User: The target is TrbC, a type-F conjugative transfer pilin assembly protein from Orientia tsutsugamushi: MVIRVMMLMVLLFVNNANAFFLDKQKTFIFVSFSMSDEALKSYFAESQKAGAQLVMRGLINNSFTQTKNKTMELGISFDIDPSLFEQYKIDVVPVIVIDDKKED

The starting nanobody is: QVQLQESGGGLVQAGGSLRLSCAASGRTDLIDMMAWFRQTPGKEREFVAAIPLDIPARLYADSVKGRLTISRGNAKNTVSLQMNVLKPDDTAVYYCAATRDVDNPNQRYWGQGTQVTVSS

Structure prediction before any mutation:
């Protein structure tokens, strides 16, 4: 029987429901195609393990085709999102950001 | 010939959310990217987000500031645009687009558009 005390149980919850309230935080790994292929593959692997999002600022040489070809060669997945770089003021890579926003 | 059908638009208060959807039909074997654009009256269409169909990447314009998320939909050749924390400035007609040639923007297929209105 699941015991549920509506006002007192707000805090604890409980073992089997951990996945249920798991993760309001977002984790980003900011990288660049200027990094070595081995580093990019390594950060991609870490992103998969951590449930993080791999993020780049832009395309290789502003070319979708070059970026697509490199992506297929490396077997990685990522977002191109310059607004995230601006939001977190990312000036150098790699950087890992853990954003634990609750209200905004 | 590729047909695109948008859905999910409507009226929402500022701070709210909407999820747009677009389904492609017809010669879908000829497209390799789907995208969202938006247009306010008197302005040119503005790129919002794109998703290549053959690689695992997502592209976003600067103007969306991390509030919009493009993803594959549940059905084949379907994409969605999740729009969060909507602002009155997000009011526009949102168009789905698809392309046969990624490097040639003149070969894009367009949907009819779906209106998104964000009231303050």
């Amino acid at each position: 029987m699941v015991i549920r005390v509506m006002m007192l149980m707000v805090l604890l919850f409980v073992n089997n429901a951990n996945a249920f309230f798991l993760d309001k935080q977002k984790t980003f790994i900011f990288v660049s195609f200027s990094m070595s292929d081995e580093a990019l593959k390594s950060y991609f692997a870490e992103s998969q393990k951590a449930g993080a999002q791999l993020v780049m600022r832009g395309l290789i040489n502003n070319s979708f085709t070059q970026t697509k070809n490199k992506t297929m060669e490396l077997g990685i997945s990522f977002d191109i999102d310059p607004s995230l770089f601006e939001q977190y003021k990312i000036d150098v890579v790699p950087v890992i950001v853990i954003d634990d926003k609750k209200e905004d | 010939q590729v047909q695109l059908q948008e859905s999910g638009g409507g009226l929402v208060q500022a701070g709210g959310s909407l999820r747009l959807s677009c389904a492609a039909s017809g010669r879908t074997d000829l497209i390799d990217m789907m995208a969202w654009f938006r247009q306010t009256p008197g302005k040119e269409r503005e790129f919002v987000a794109a998703i290549p169909l053959d690689i695992p990447a997502r592209l976003y314009a600067d103007s969306v500031k991390g509030r919009l998320t493009i993803s594959r939909g549940n059905a084949k050749n379907t994409v969605s645009l999740q729009m969060n924390v909507l602002k009155p400035d997000d009011t526009a007609v949102y168009y789905c687009a698809a392309t046969r040639d990624v490097d040639n923007p003149n070969q894009r297929y367009w949907g009819q558009g779906t209106q998104v209105t964000v009231s303050s």

Where do they meet?

Expert: CDR2 runs along the target's F78–I80 strand, while all three CDRs touch a helix bearing target F64, T65 and K68. Numbering is sequential along each chain, not an antibody scheme. All structures and binding outcomes here are predictions from modeling, not measurements.

User: Each trial changes the incumbent, the best binder so far. What about L59Y? This CDR2 leucine rests against the target's own L59 and I80.

Expert: Predicted affinity increases greatly, and the variant becomes the incumbent. Tyrosine keeps both contacts and adds target F64 and T67, probably bridging strand and helix in this setting.

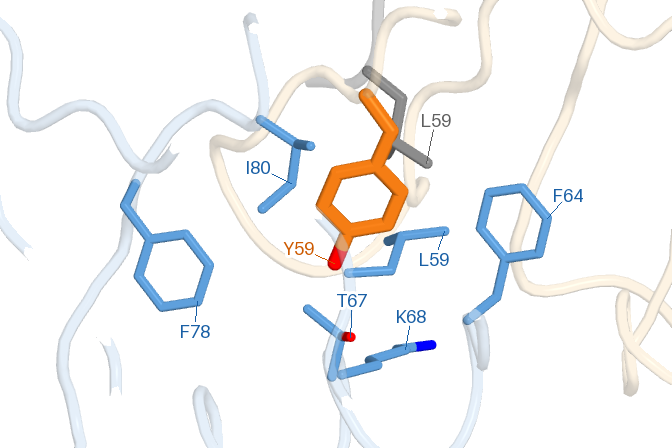
L59Y near target L59, F64, T67 and I80, with the old side chain gray, the new orange and target residues blue. Dashes in these pictures mark polar contacts in a single prediction; the discussion ignores those that don't recur across predictions.

User: And A57I, in CDR2? The alanine only grazes target F78 and D79.

Expert: It is far inferior by the score. Isoleucine reaches target T71, F78 and I80, but binder D32 loses its salt bridge to target K68. The extra bulk may displace the loops.

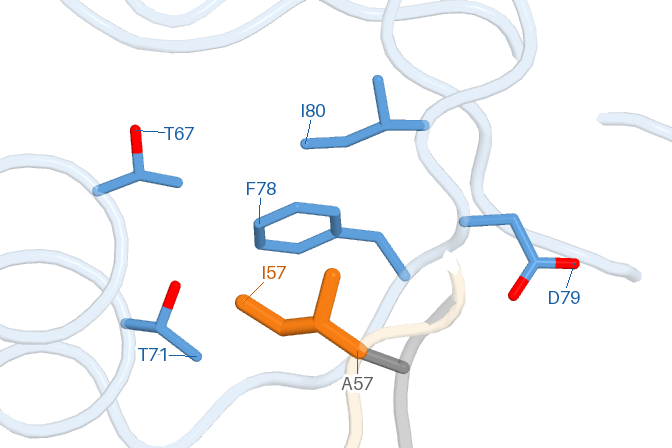
A57I beside target T71, F78 and I80.

User: Suppose A57I/N104S, adding a change at a CDR3 asparagine with no steady target contact?

Expert: Predicted affinity falls steeply, and no reliable pose emerges. A57I already does poorly alone, so the serine's effect is unclear.

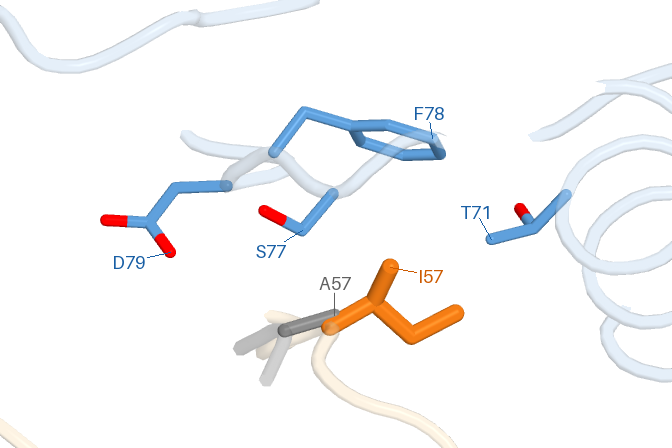
A57I near target T71, F78 and D79.

User: What of M33D/I55N? M33, in CDR1, lies against target F64, and I55, in CDR2, against T71.

Expert: The pair is much inferior by the score. D33 forms a salt bridge with target K68, but binder D32 and D54 lose theirs, and N55 makes no lasting contact. Giving up two hydrophobic side chains plausibly outweighs the new bridge.

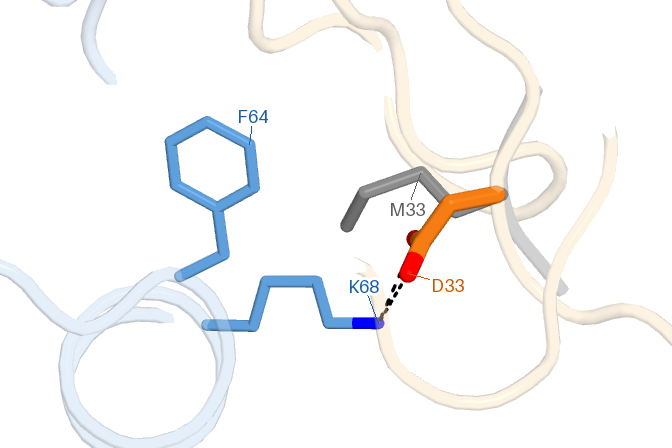
M33D with target F64 and K68.

User: How about D103G? This CDR3 aspartate hydrogen-bonds to target S63 and T65, and to the backbone of F64 and T65.

Expert: Predicted affinity decreases. Glycine merely brushes target T65. A carboxylate suits the exposed backbone NH groups at the start of a helix, so the change likely removes a cap.

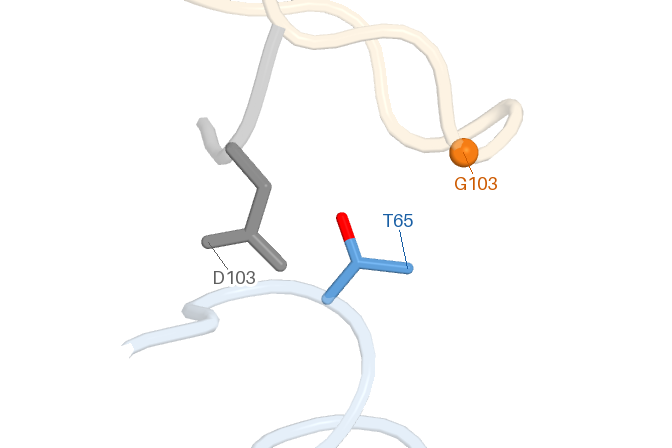
D103G near target T65, with the old binder laid onto the new pose.

User: And P56G? This CDR2 proline touches target S77 and bonds to it through its backbone.

Expert: A large decrease in predicted affinity follows. Glycine only skims target S77 and D79. Proline's rigid ring probably holds the loop in shape for the strand.

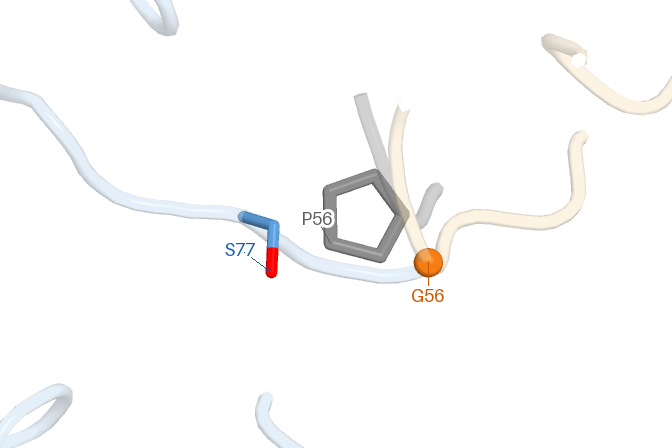
P56G beside target S77.

User: Consider Y59D/D103N. The tyrosine contacts target L59, F64, T67 and I80, and the aspartate bonds around S63–T65.

Expert: This is far inferior by the score, with no dependable pose. A charge facing a hydrophobic patch may be costly, as may neutralizing the cap; the trial cannot separate them.

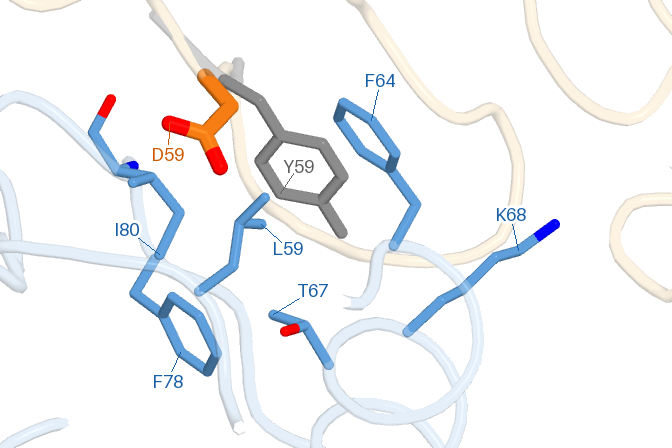
Y59D near target L59, F64 and I80, with the variant laid onto the earlier design's pose.

User: What about R58S/Y59R? R58 has a salt bridge to target D79 and backbone bonds along the strand, and Y59 covers the patch around target I80.

Expert: Predicted affinity drops sharply, and the binder cannot be placed confidently. Serine cannot replace the salt bridge, and arginine brings charge to a nonpolar surface. Either could be responsible.

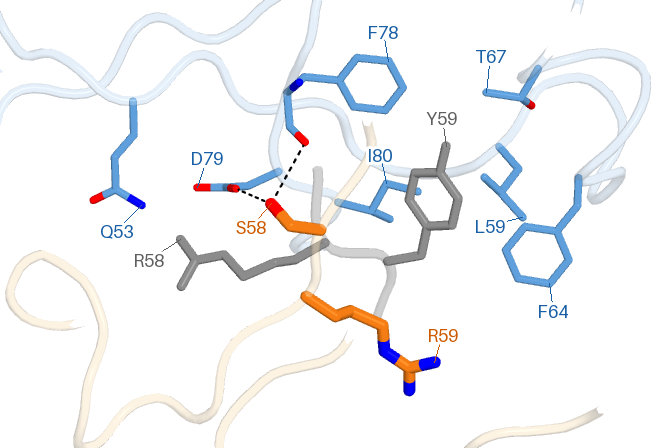
R58S/Y59R with target L59, F64, D79 and I80.

User: And V102W, where a CDR3 valine meets target F64?

Expert: It is superior by the score and joins L59Y in the incumbent. Tryptophan has the same partner, target F64, and its broad ring may cover that aromatic side chain more fully.

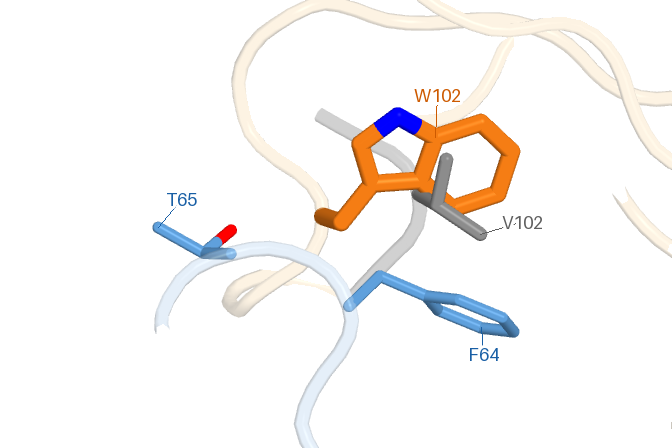
V102W beside target F64 and T65.

User: How does A57L/Y59H fare? A57 lightly touches target F78 and D79, while Y59 spans target L59, F64, T67 and I80.

Expert: Predicted affinity decreases. Leucine contacts target F64, K68, F78 and I80, while histidine keeps the tyrosine's partners except T67. Crowding at binder position 57 or a more polar ring at 59 could explain it.

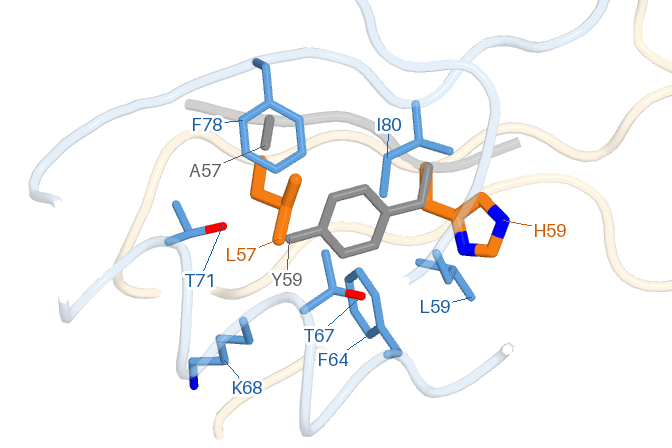
A57L/Y59H among target L59, F64, K68, F78 and I80.

User: What about A57V/D103H? The alanine sits loosely by target F78 and D79, and the aspartate now hydrogen-bonds to S63.

Expert: The score puts it far below the incumbent, and its pose is uncertain. Added bulk at binder position 57 and the missing carboxylate are both plausible causes.

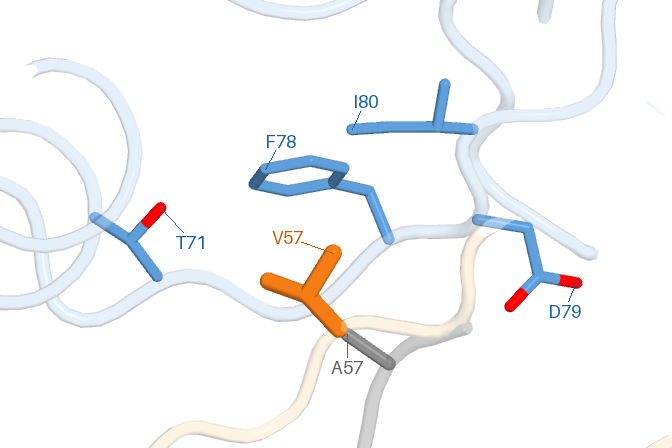
A57V near target T71, F78, D79 and I80.

User: And D32N/D54M? These aspartates, in CDR1 and CDR2, both form salt bridges with target K68.

Expert: Predicted affinity decreases greatly, with no convincing pose. Neither replacement is charged, which suggests the lysine needs at least one acidic partner.

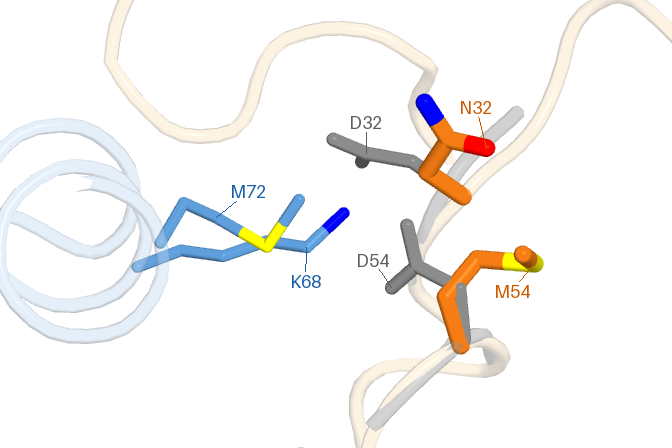
D32N/D54M near target K68 and M72, with the variant laid onto the earlier design's pose.

User: Take Y59L/T99S. Y59 touches target L59, F64, T67 and I80, while T99, in CDR3, has no steady target contact.

Expert: Predicted affinity increases, so the incumbent now carries L59, S99 and W102. Leucine touches just target L59 and I80, and serine makes no lasting contact. Binder D32 trades its salt bridge for contact with target F64, which binder P52 also reaches. The contacts do not explain why restoring leucine is compatible with a gain. W102 may make the tyrosine dispensable, or S99 may reshape CDR3.

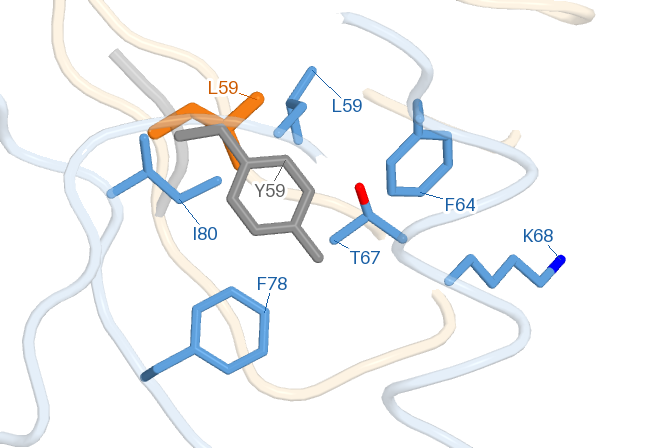
Y59L with target L59, F64, T67 and I80.

User: What does P56G do in this incumbent? The proline contacts target S77 and has backbone bonds to S77 and F78.

Expert: It is again far inferior by the score. Glycine retains only the bond to target F78, consistent with a looser loop.

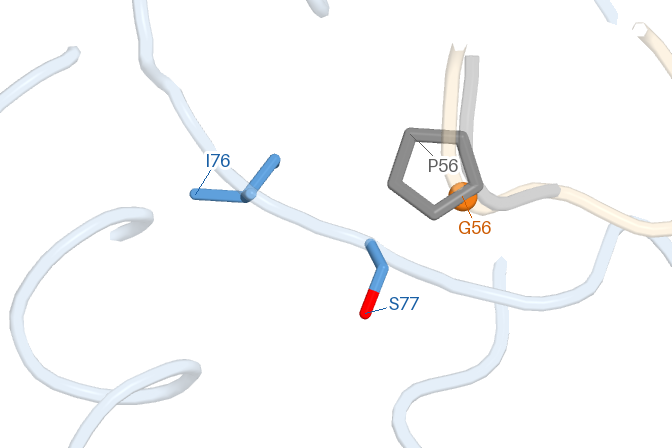
P56G beside target I76 and S77.

User: And P52I? This CDR2 proline rests on target F64.

Expert: Predicted affinity falls substantially. Isoleucine meets target K68 instead, and binder D54 loses its salt bridge there, although D32 regains one. The compact proline probably fits between these target residues better.

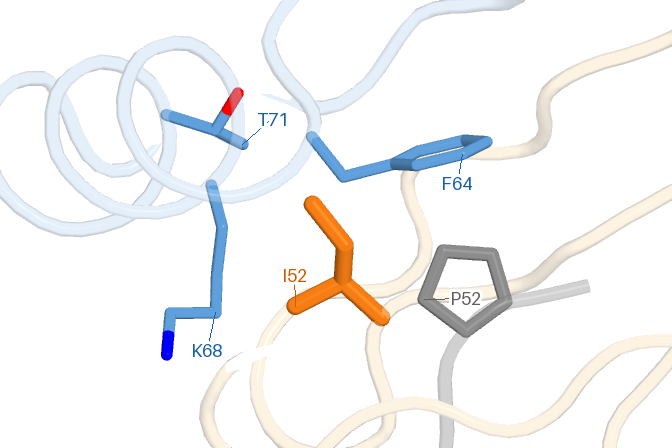
P52I near target F64, K68 and T71.

User: What of I55V/P56G? I55 contacts target F64, K68, T71 and M72, and P56 holds S77 and F78.

Expert: The score rates it much inferior. Valine reaches only target T71 and M72, while glycine keeps both backbone bonds but no longer packs against S77. Since P56G alone is so costly, valine's share is unknown.

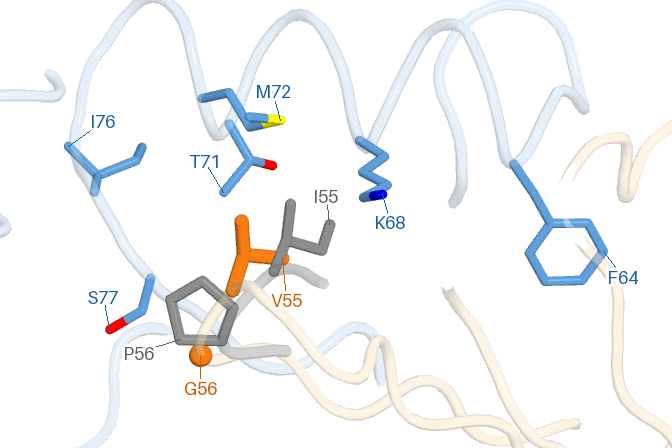
I55V/P56G with target F64, K68, T71, M72 and S77.

User: And D103G here, where the aspartate touches target S63 and F64 and hydrogen-bonds across S63–T65?

Expert: Predicted affinity decreases steeply. Glycine has no persistent target contact, supporting the idea that the cap anchors CDR3.

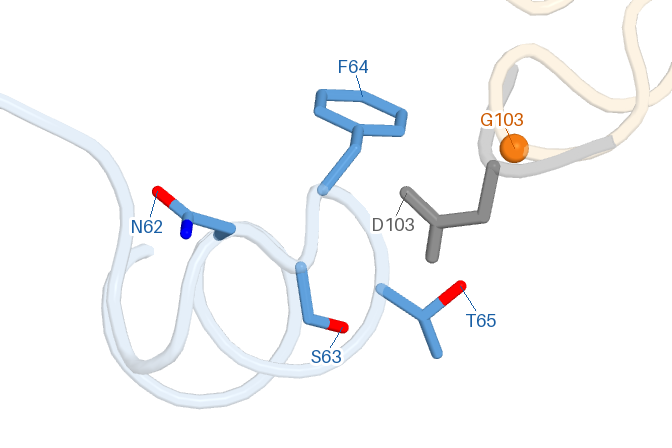
D103G near target S63, F64 and T65.

User: How about I55W, replacing the isoleucine against target F64, K68, T71 and M72?

Expert: It is far inferior by the score. Tryptophan adds target T67 and F78 but loses M72, and binder P56 and A57 lose contacts with the strand. The large ring may push CDR2 out of position.

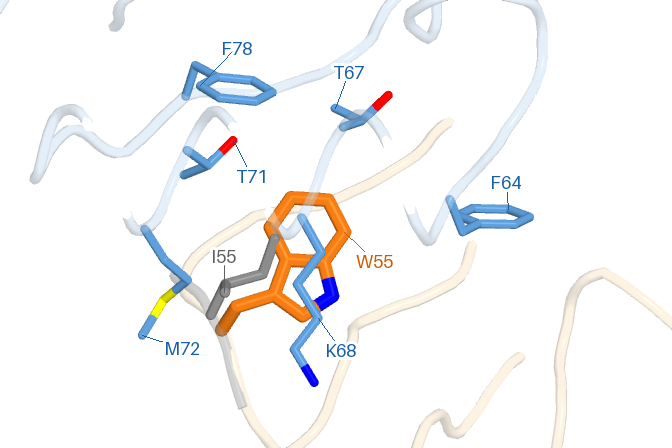
I55W among target F64, T67, K68, T71, M72 and F78.

User: Which design is best overall?

Expert: The starting nanobody with T99S/V102W, which is far superior to the start by the score and has a confidently modeled interface: QVQLQESGGGLVQAGGSLRLSCAASGRTDLIDMMAWFRQTPGKEREFVAAIPLDIPARLYADSVKGRLTISRGNAKNTVSLQMNVLKPDDTAVYYCAASRDWDNPNQRYWGQGTQVTVSS

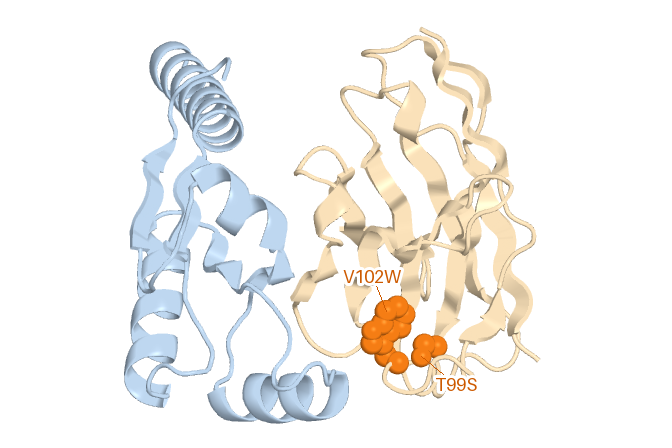
The whole final complex, with the target pale blue, the binder pale orange and side chains that differ from the start as orange spheres.

User: What does this target want from a binder?

Expert: The predictions favor hydrophobic cover for target F64, from binder M33, P52 and especially W102, with the medium-sized I55 along the helix. They also favor acidic partners: binder D54 for target K68, and D103 for the helix start at S63–T65.

Along the target's F78–I80 strand, they favor backbone pairing from a CDR2 with rigid P56, small A57 and R58 opposite target D79. Binder position 59 suits leucine or tyrosine, depending on its surroundings.

They disfavor replacing either CDR2 proline, enlarging binder positions 55 or 57, and removing D103. Charge at 59 and loss of both acids near target K68 also look unfavorable, though only paired changes test them. Extra contacts are not enough when they disturb the fit of neighboring residues.